Fitting a nanobody to a Fusarium Impact domain

A tryptophan sat on one strand of the target, with a helix and a loop rich in acidic residues nearby. That patch belonged to the Impact N-terminal domain-containing protein from Fusarium, and the binder was a nanobody. All structures and binding effects here were predicted from modelled interfaces, not measured.

Target sequence: MSAKRAVQSVLSKPSQPPSWTASKRITEFVAHVAPVTSPSQASSYVESLLESDKRIRNATHNITAWRVRAEGIEHQQFNDDGESGAGSRLLQLMQSMELWDSMVVVTRWYGGAPLGSKRFRLITAVASDAFARAGMVGDKKEEKAKGKKKK

Starting nanobody: QVQLVESGGGLVQAGGSLRLSCAVSGRTPLKYDMGWFRQAPGKEREFVATISYNGDRTLYADSVKGRFTISRDTAKNMVFLQMNSLKIEDTALYYCAVALWFTAGGNVRPSDYDYWGQGTQVTVSS

Residues were numbered sequentially along each chain, not by an antibody scheme. Each design added substitutions to the incumbent, the best sequence so far, and was compared with it.

1. Consider tyrosine in place of the binder's Arg27, in CDR1, and arginine in place of Asp112, in CDR3, which together worsened predicted binding. One substitution removed a positive charge and the other reversed a negative one. Neither the starting nanobody nor this design had a reliable placement on the target, so contacts could not explain the result.

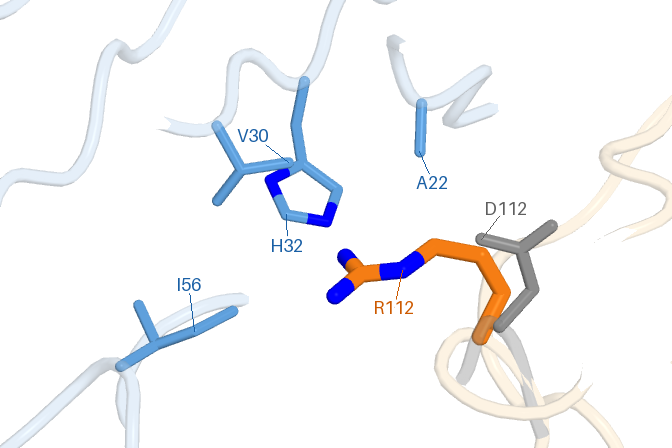
Arginine (orange) in place of Asp112 (gray), with the old binder laid onto the new pose and target residues Ala22, Val30, His32 and Ile56 in blue. Dashes in these pictures mark polar contacts in a single prediction; the discussion ignores those that don't recur across predictions.

2. With methionine in place of Tyr53 in the binder's CDR2, binding was expected to weaken. A flexible, greasy chain had replaced an aromatic ring, but the docking remained too uncertain to show why that mattered.

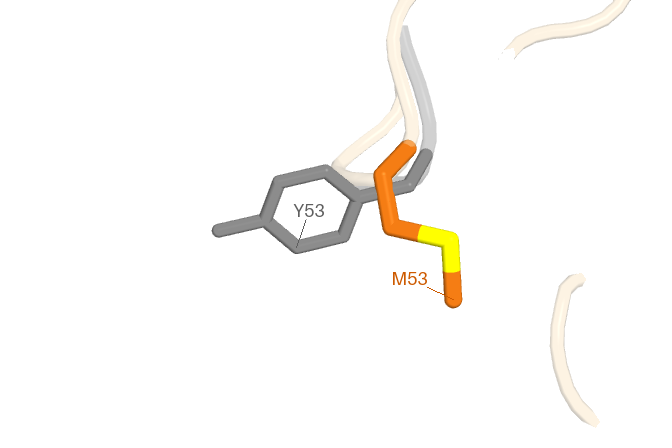
Methionine in place of Tyr53, with the old binder laid onto the new pose and no target residue close enough to draw.

3. What aspartate in place of Tyr53 and glycine in place of CDR3's Asp114 did to modelled binding was weaken it. Again no dependable pose emerged. Both replacements for the binder's Tyr53 had now lost, although here the glycine might have shared the blame.

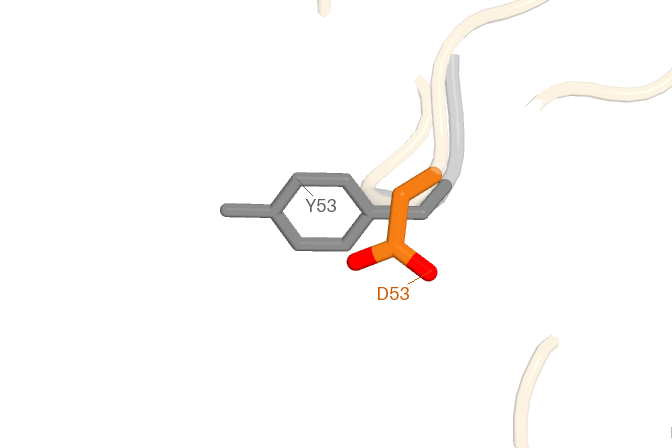
Aspartate in place of Tyr53, with the old binder laid onto the new pose and no target residue within drawing range.

4. Aspartate in place of CDR1's Leu30, with asparagine in place of Asp112, gave a binder predicted to be looser than the incumbent. The pair effectively moved a negative charge from CDR3 to CDR1, and the nanobody still found no settled position.

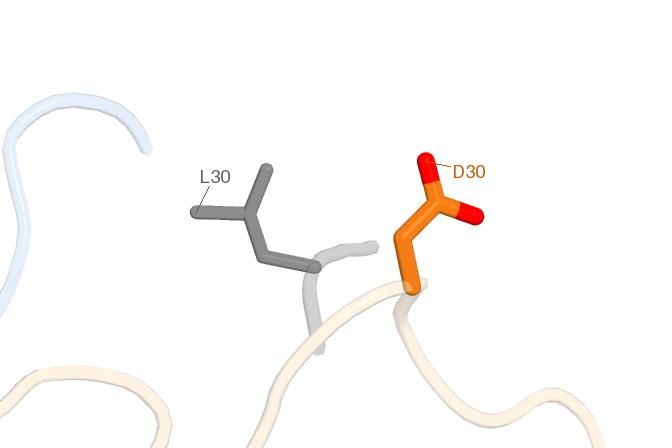
Aspartate in place of Leu30, with the old binder laid onto the new pose and no target residue near enough to show.

5. In silico, the design with valine in place of Leu30 and tyrosine in place of Asp114 declined in affinity. A shorter hydrophobic side chain in CDR1 and a new ring in CDR3 left no trustworthy interface to interpret.

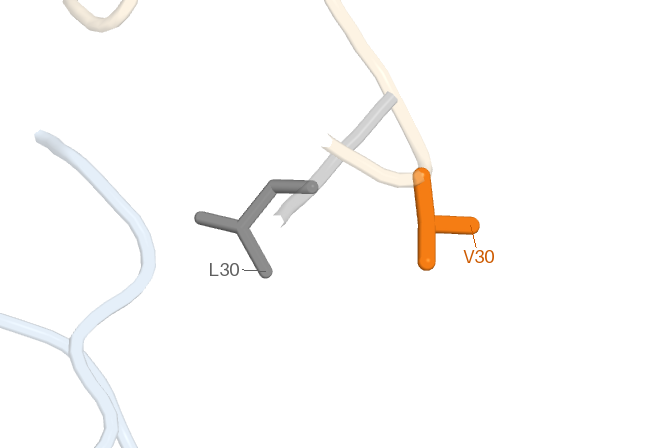
Valine in place of Leu30, with the old binder laid onto the new pose and no target residue close enough to draw.

6. Consider glutamate in place of Leu100 and tyrosine in place of Trp101, which lowered predicted affinity. These substitutions made the binder's CDR3 more polar, but the pose stayed unresolved and their effects could not be separated. The starting sequence remained the incumbent.

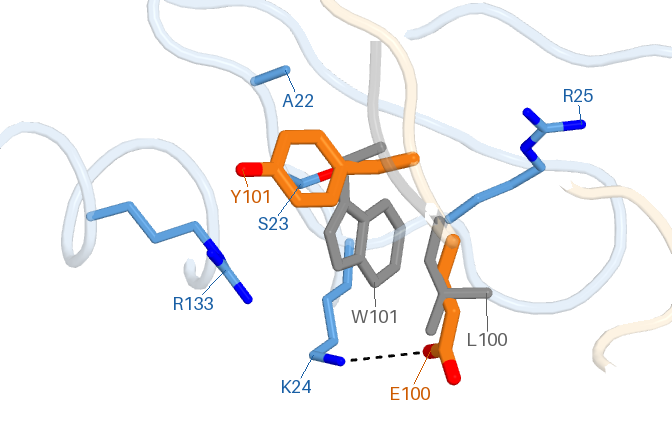
Glutamate in place of Leu100 and tyrosine in place of Trp101, with the old binder laid onto the new pose, beside target Ser23, Lys24, Arg25 and Arg133.

7. With serine in place of Pro29 and lysine in place of Leu30, predicted binding improved, and this design became the incumbent. A credible pose appeared: the binder's Ser29 hydrogen-bonded to Glu47 on the target's helix, while Lys30 rested against the target's strand residue Asn79. Serine offered a hydroxyl and backbone freedom that proline lacked, and lysine's charge plausibly suited the acidic surroundings. Neither substitution could claim the credit alone.

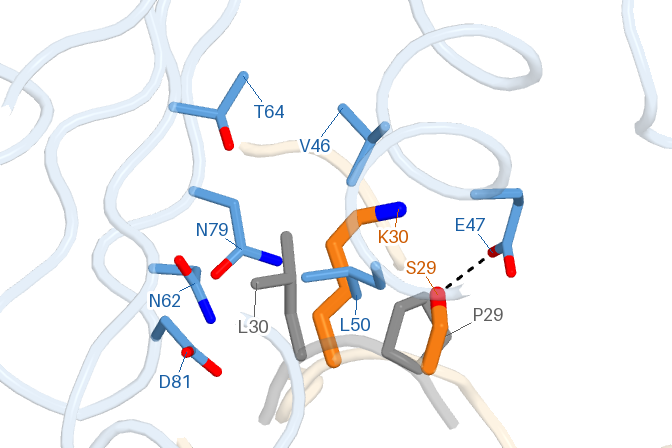
Serine in place of Pro29 and lysine in place of Leu30, near target Val46, Glu47, Asn79 and Asp81.

8. What tyrosine in place of the binder's Lys30 did to computed binding was reduce it. Lysine had lain along the target's Asn79, whereas tyrosine left the whole placement in doubt. Together with the earlier leucine, valine and aspartate, this suggested a preference for a long, positively charged side chain here.

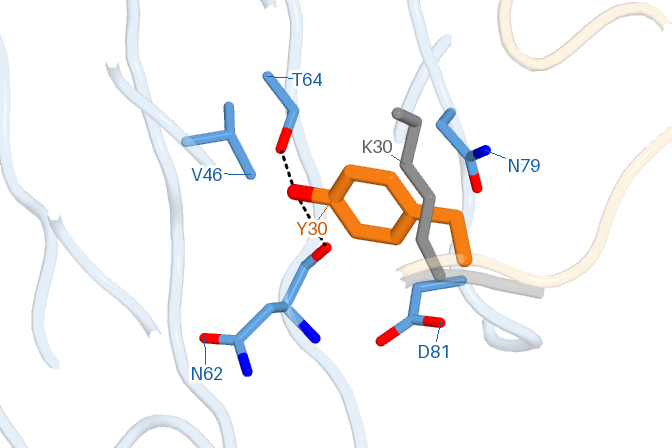
Tyrosine in place of Lys30, with target Val46, Asn62, Thr64, Asn79 and Asp81.

9. Phenylalanine in place of Leu100 gave a binder predicted to be far looser than the incumbent. The leucine had hydrogen-bonded through its backbone to the target's Asn79, and with phenylalanine the pose became unreliable. Either residue could in principle make that bond, so the larger ring may have disturbed the shape of CDR3.

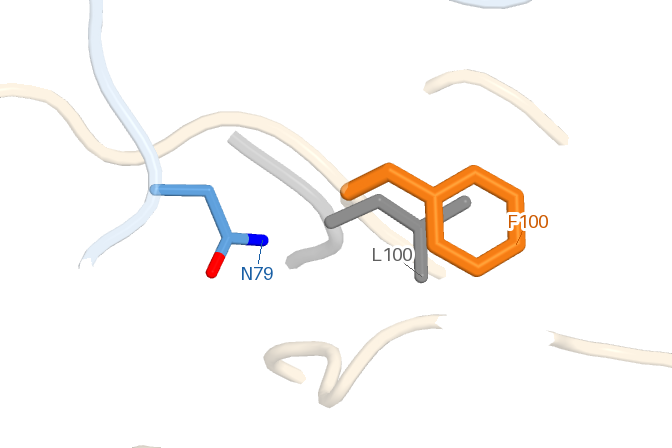
Phenylalanine in place of Leu100, beside target Asn79.

10. In silico, threonine in place of the binder's Trp101 caused a steep decline in affinity. The tryptophan had hydrogen-bonded to the target's Ser43 and nestled against that residue, Thr64, Trp66, Gln77, Phe78 and Asn79. With threonine, no convincing pose survived. A small side chain presumably could not span helix and strands as the broad indole ring had.

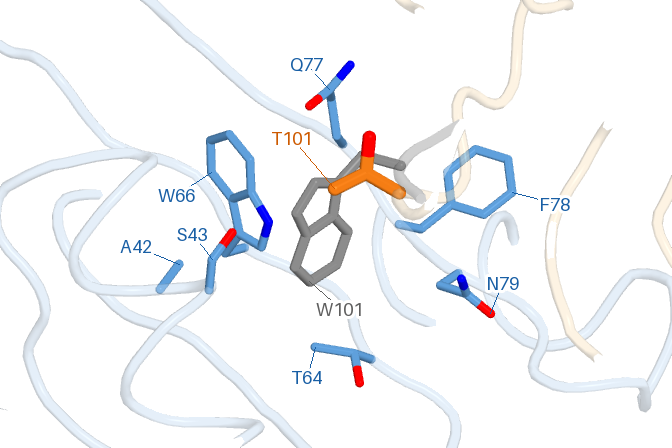
Threonine in place of Trp101, with the variant laid onto the earlier pose, among target Ser43, Thr64, Trp66, Gln77, Phe78 and Asn79.

11. Consider glutamine in place of the binder's Tyr115, in CDR3, which worsened predicted binding. The tyrosine had made no lasting contact with the target, yet the docking became uncertain without it. Contacts did not explain this, though the ring may have supported the nanobody's own loop.

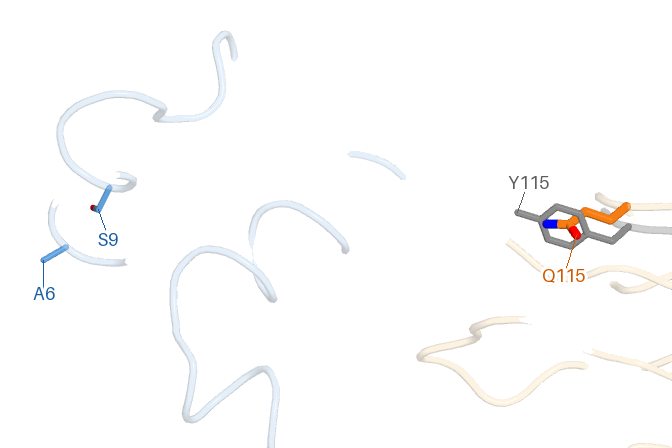
Glutamine in place of Tyr115, with target Ala6 and Ser9.

12. With glutamine in place of CDR3's Phe102, modelled binding was greatly enhanced, and this design took over as incumbent. Phenylalanine had leaned on the target's Phe78, Asn79 and Asp80, with a backbone-to-backbone hydrogen bond to Phe78. Glutamine kept both the bond and the packing at Phe78, and exchanged the other contacts for a hydrogen bond to the backbone of Asp80. The binder's Thr103 also settled against the target's Gln77. An amide probably suited this polar junction of strand and loop better than a hydrophobic ring.

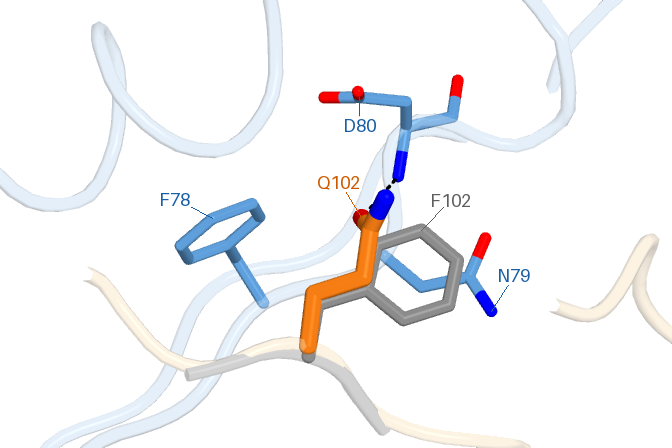
Glutamine in place of Phe102, beside target Phe78, Asn79 and Asp80.

13. What arginine in place of Lys30 and asparagine in place of Asp114 did to predicted binding was strengthen it, and both were carried forward. Lysine had by then been touching the target's Val46 and Asn79; arginine kept those contacts, reached Asp81 and hydrogen-bonded to Thr64. The binder's Lys31 gained contact with the target's Gly82, while Trp101 lost its packing against Ser43. Position 114 stayed off the interface. Arginine's longer reach and extra hydrogen-bond donors offered a plausible explanation, but the substitutions were not tested apart.

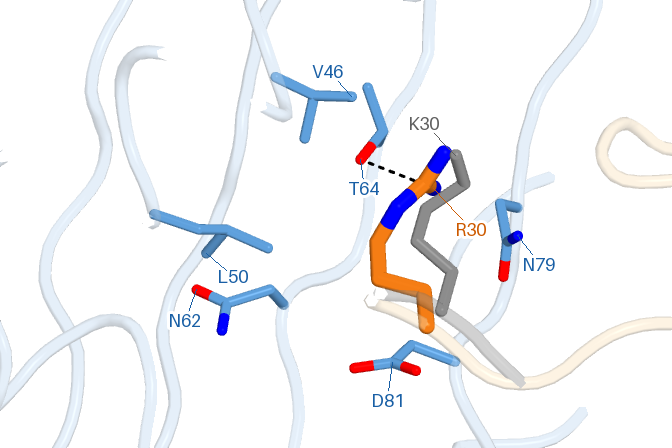
Arginine in place of Lys30, with target Val46, Thr64, Asn79 and Asp81.

14. Phenylalanine in place of CDR3's Thr103 gave a binder expected to be much looser than the incumbent. Threonine had fitted against the target's Gln77, while the ring lost that contact and only grazed Phe78. A bulky hydrophobic group seemed a poor match for this polar neighbour.

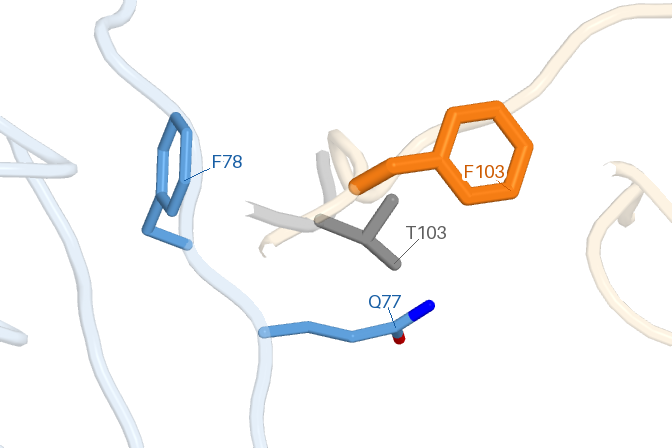
Phenylalanine in place of Thr103, near target Gln77 and Phe78.

15. In silico, tryptophan in place of the binder's Arg30 lowered affinity. The ring kept contact with the target's Val46 and Asn79 and spread onto Ser43 and Glu47, but gave up Asp81 and the hydrogen bond to Thr64. The binder's Trp101 gained packing against the target's Ala42 and Ser43, while Gln102 lost a hydrogen bond to Asp80. Extra contact with the helix apparently could not repay the lost charge and polar bonds.

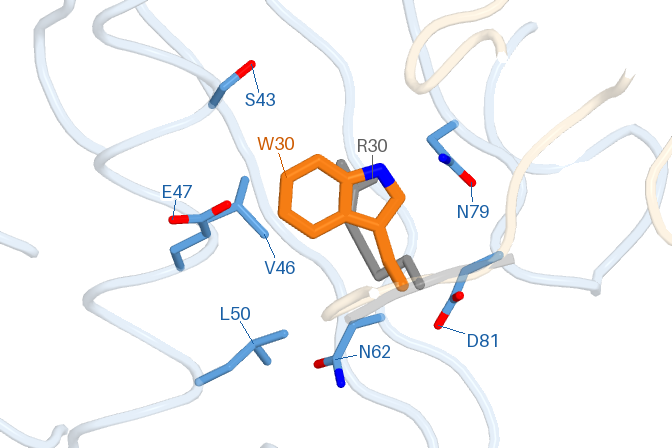
Tryptophan in place of Arg30, among target Ser43, Val46, Glu47, Asn79 and Asp81.

16. Consider alanine in place of Arg27 and valine in place of Thr103, which sharply worsened predicted binding. The binder's position 27 had no steady partner before or after, while valine lost threonine's contact with the target's Gln77. Since valine is nearly threonine's shape, this hinted that polarity mattered at 103 as well as size. Losing the arginine could also have contributed.

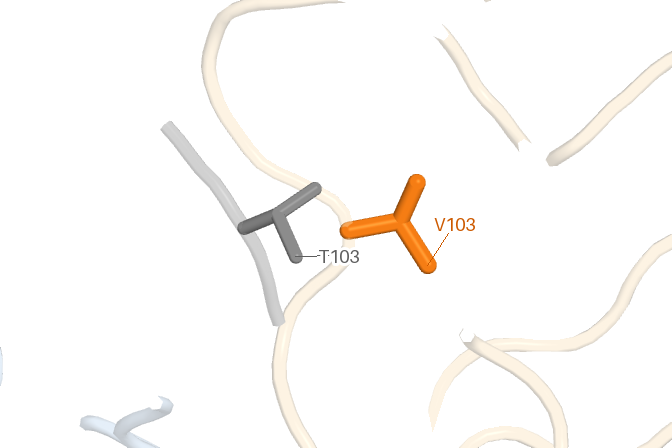
Valine in place of Thr103, with the old binder laid onto the new pose and no target residue close enough to draw.

17. With histidine in place of Asn54 and glycine in place of Asp56, both in CDR2, binding was predicted to fall. The original residues had each hydrogen-bonded to Ser84 in the target's loop, and Asn54 also to the backbone of Gly82. Histidine kept the Gly82 bond and pressed against that residue, but glycine made no stable contact. Letting go of Ser84 was the likely cost, though neither substitution was isolated.

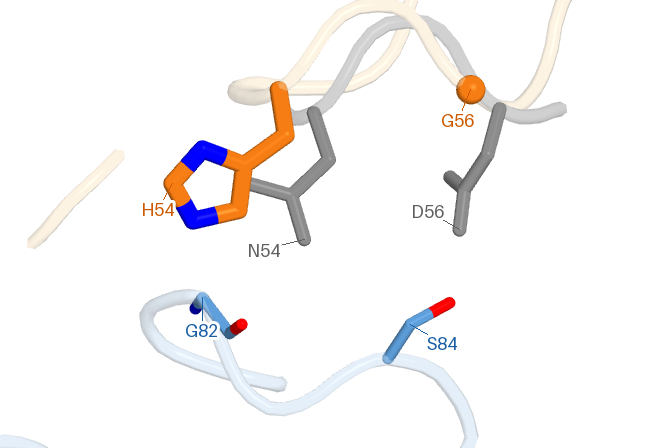
Histidine in place of Asn54 and glycine in place of Asp56, beside target Gly82 and Ser84.

The best design overall was design 13, with serine in place of Pro29, arginine in place of Leu30, glutamine in place of Phe102 and asparagine in place of Asp114. It had a confidently modelled interface and was predicted to bind far better than the start.

Final nanobody: QVQLVESGGGLVQAGGSLRLSCAVSGRTSRKYDMGWFRQAPGKEREFVATISYNGDRTLYADSVKGRFTISRDTAKNMVFLQMNSLKIEDTALYYCAVALWQTAGGNVRPSDYNYWGQGTQVTVSS

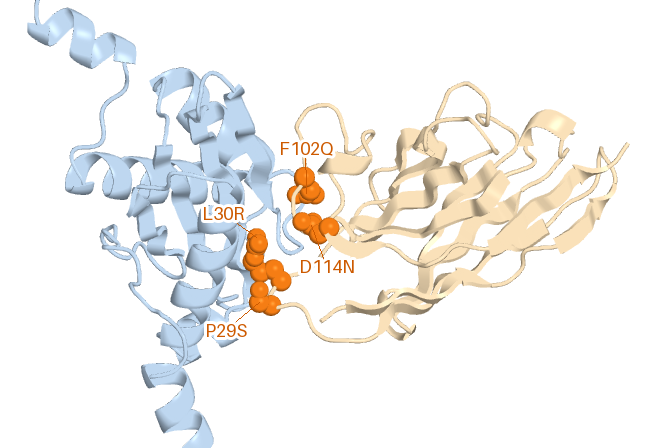
The whole final complex, with the target pale blue, the binder pale orange and side chains that differ from the start as orange spheres.

In CDR3, the predictions favored tryptophan at 101, spanning the target's helix and the strands around Trp66. Beside it they favored leucine at 100, with its backbone bonded to the target's Asn79; glutamine at 102, bonded to Phe78 and Asp80; and a small polar threonine at 103, against Gln77.

In CDR1, the favored arrangement paired serine at 29 with the target's Glu47 and put a long, positive side chain at 30, reaching Thr64 and Asp81. The binder's Lys31, never varied, formed a salt bridge with the target's Asp81 and hydrogen-bonded to the backbone of Thr60. In CDR2, short polar side chains at 54 and 56 held the target's Ser84.

The predictions argued against aromatic rings at binder positions 30, 100, 102 and 103, against shrinking Trp101, and against assuming that a residue off the interface, such as Tyr115, was free to change.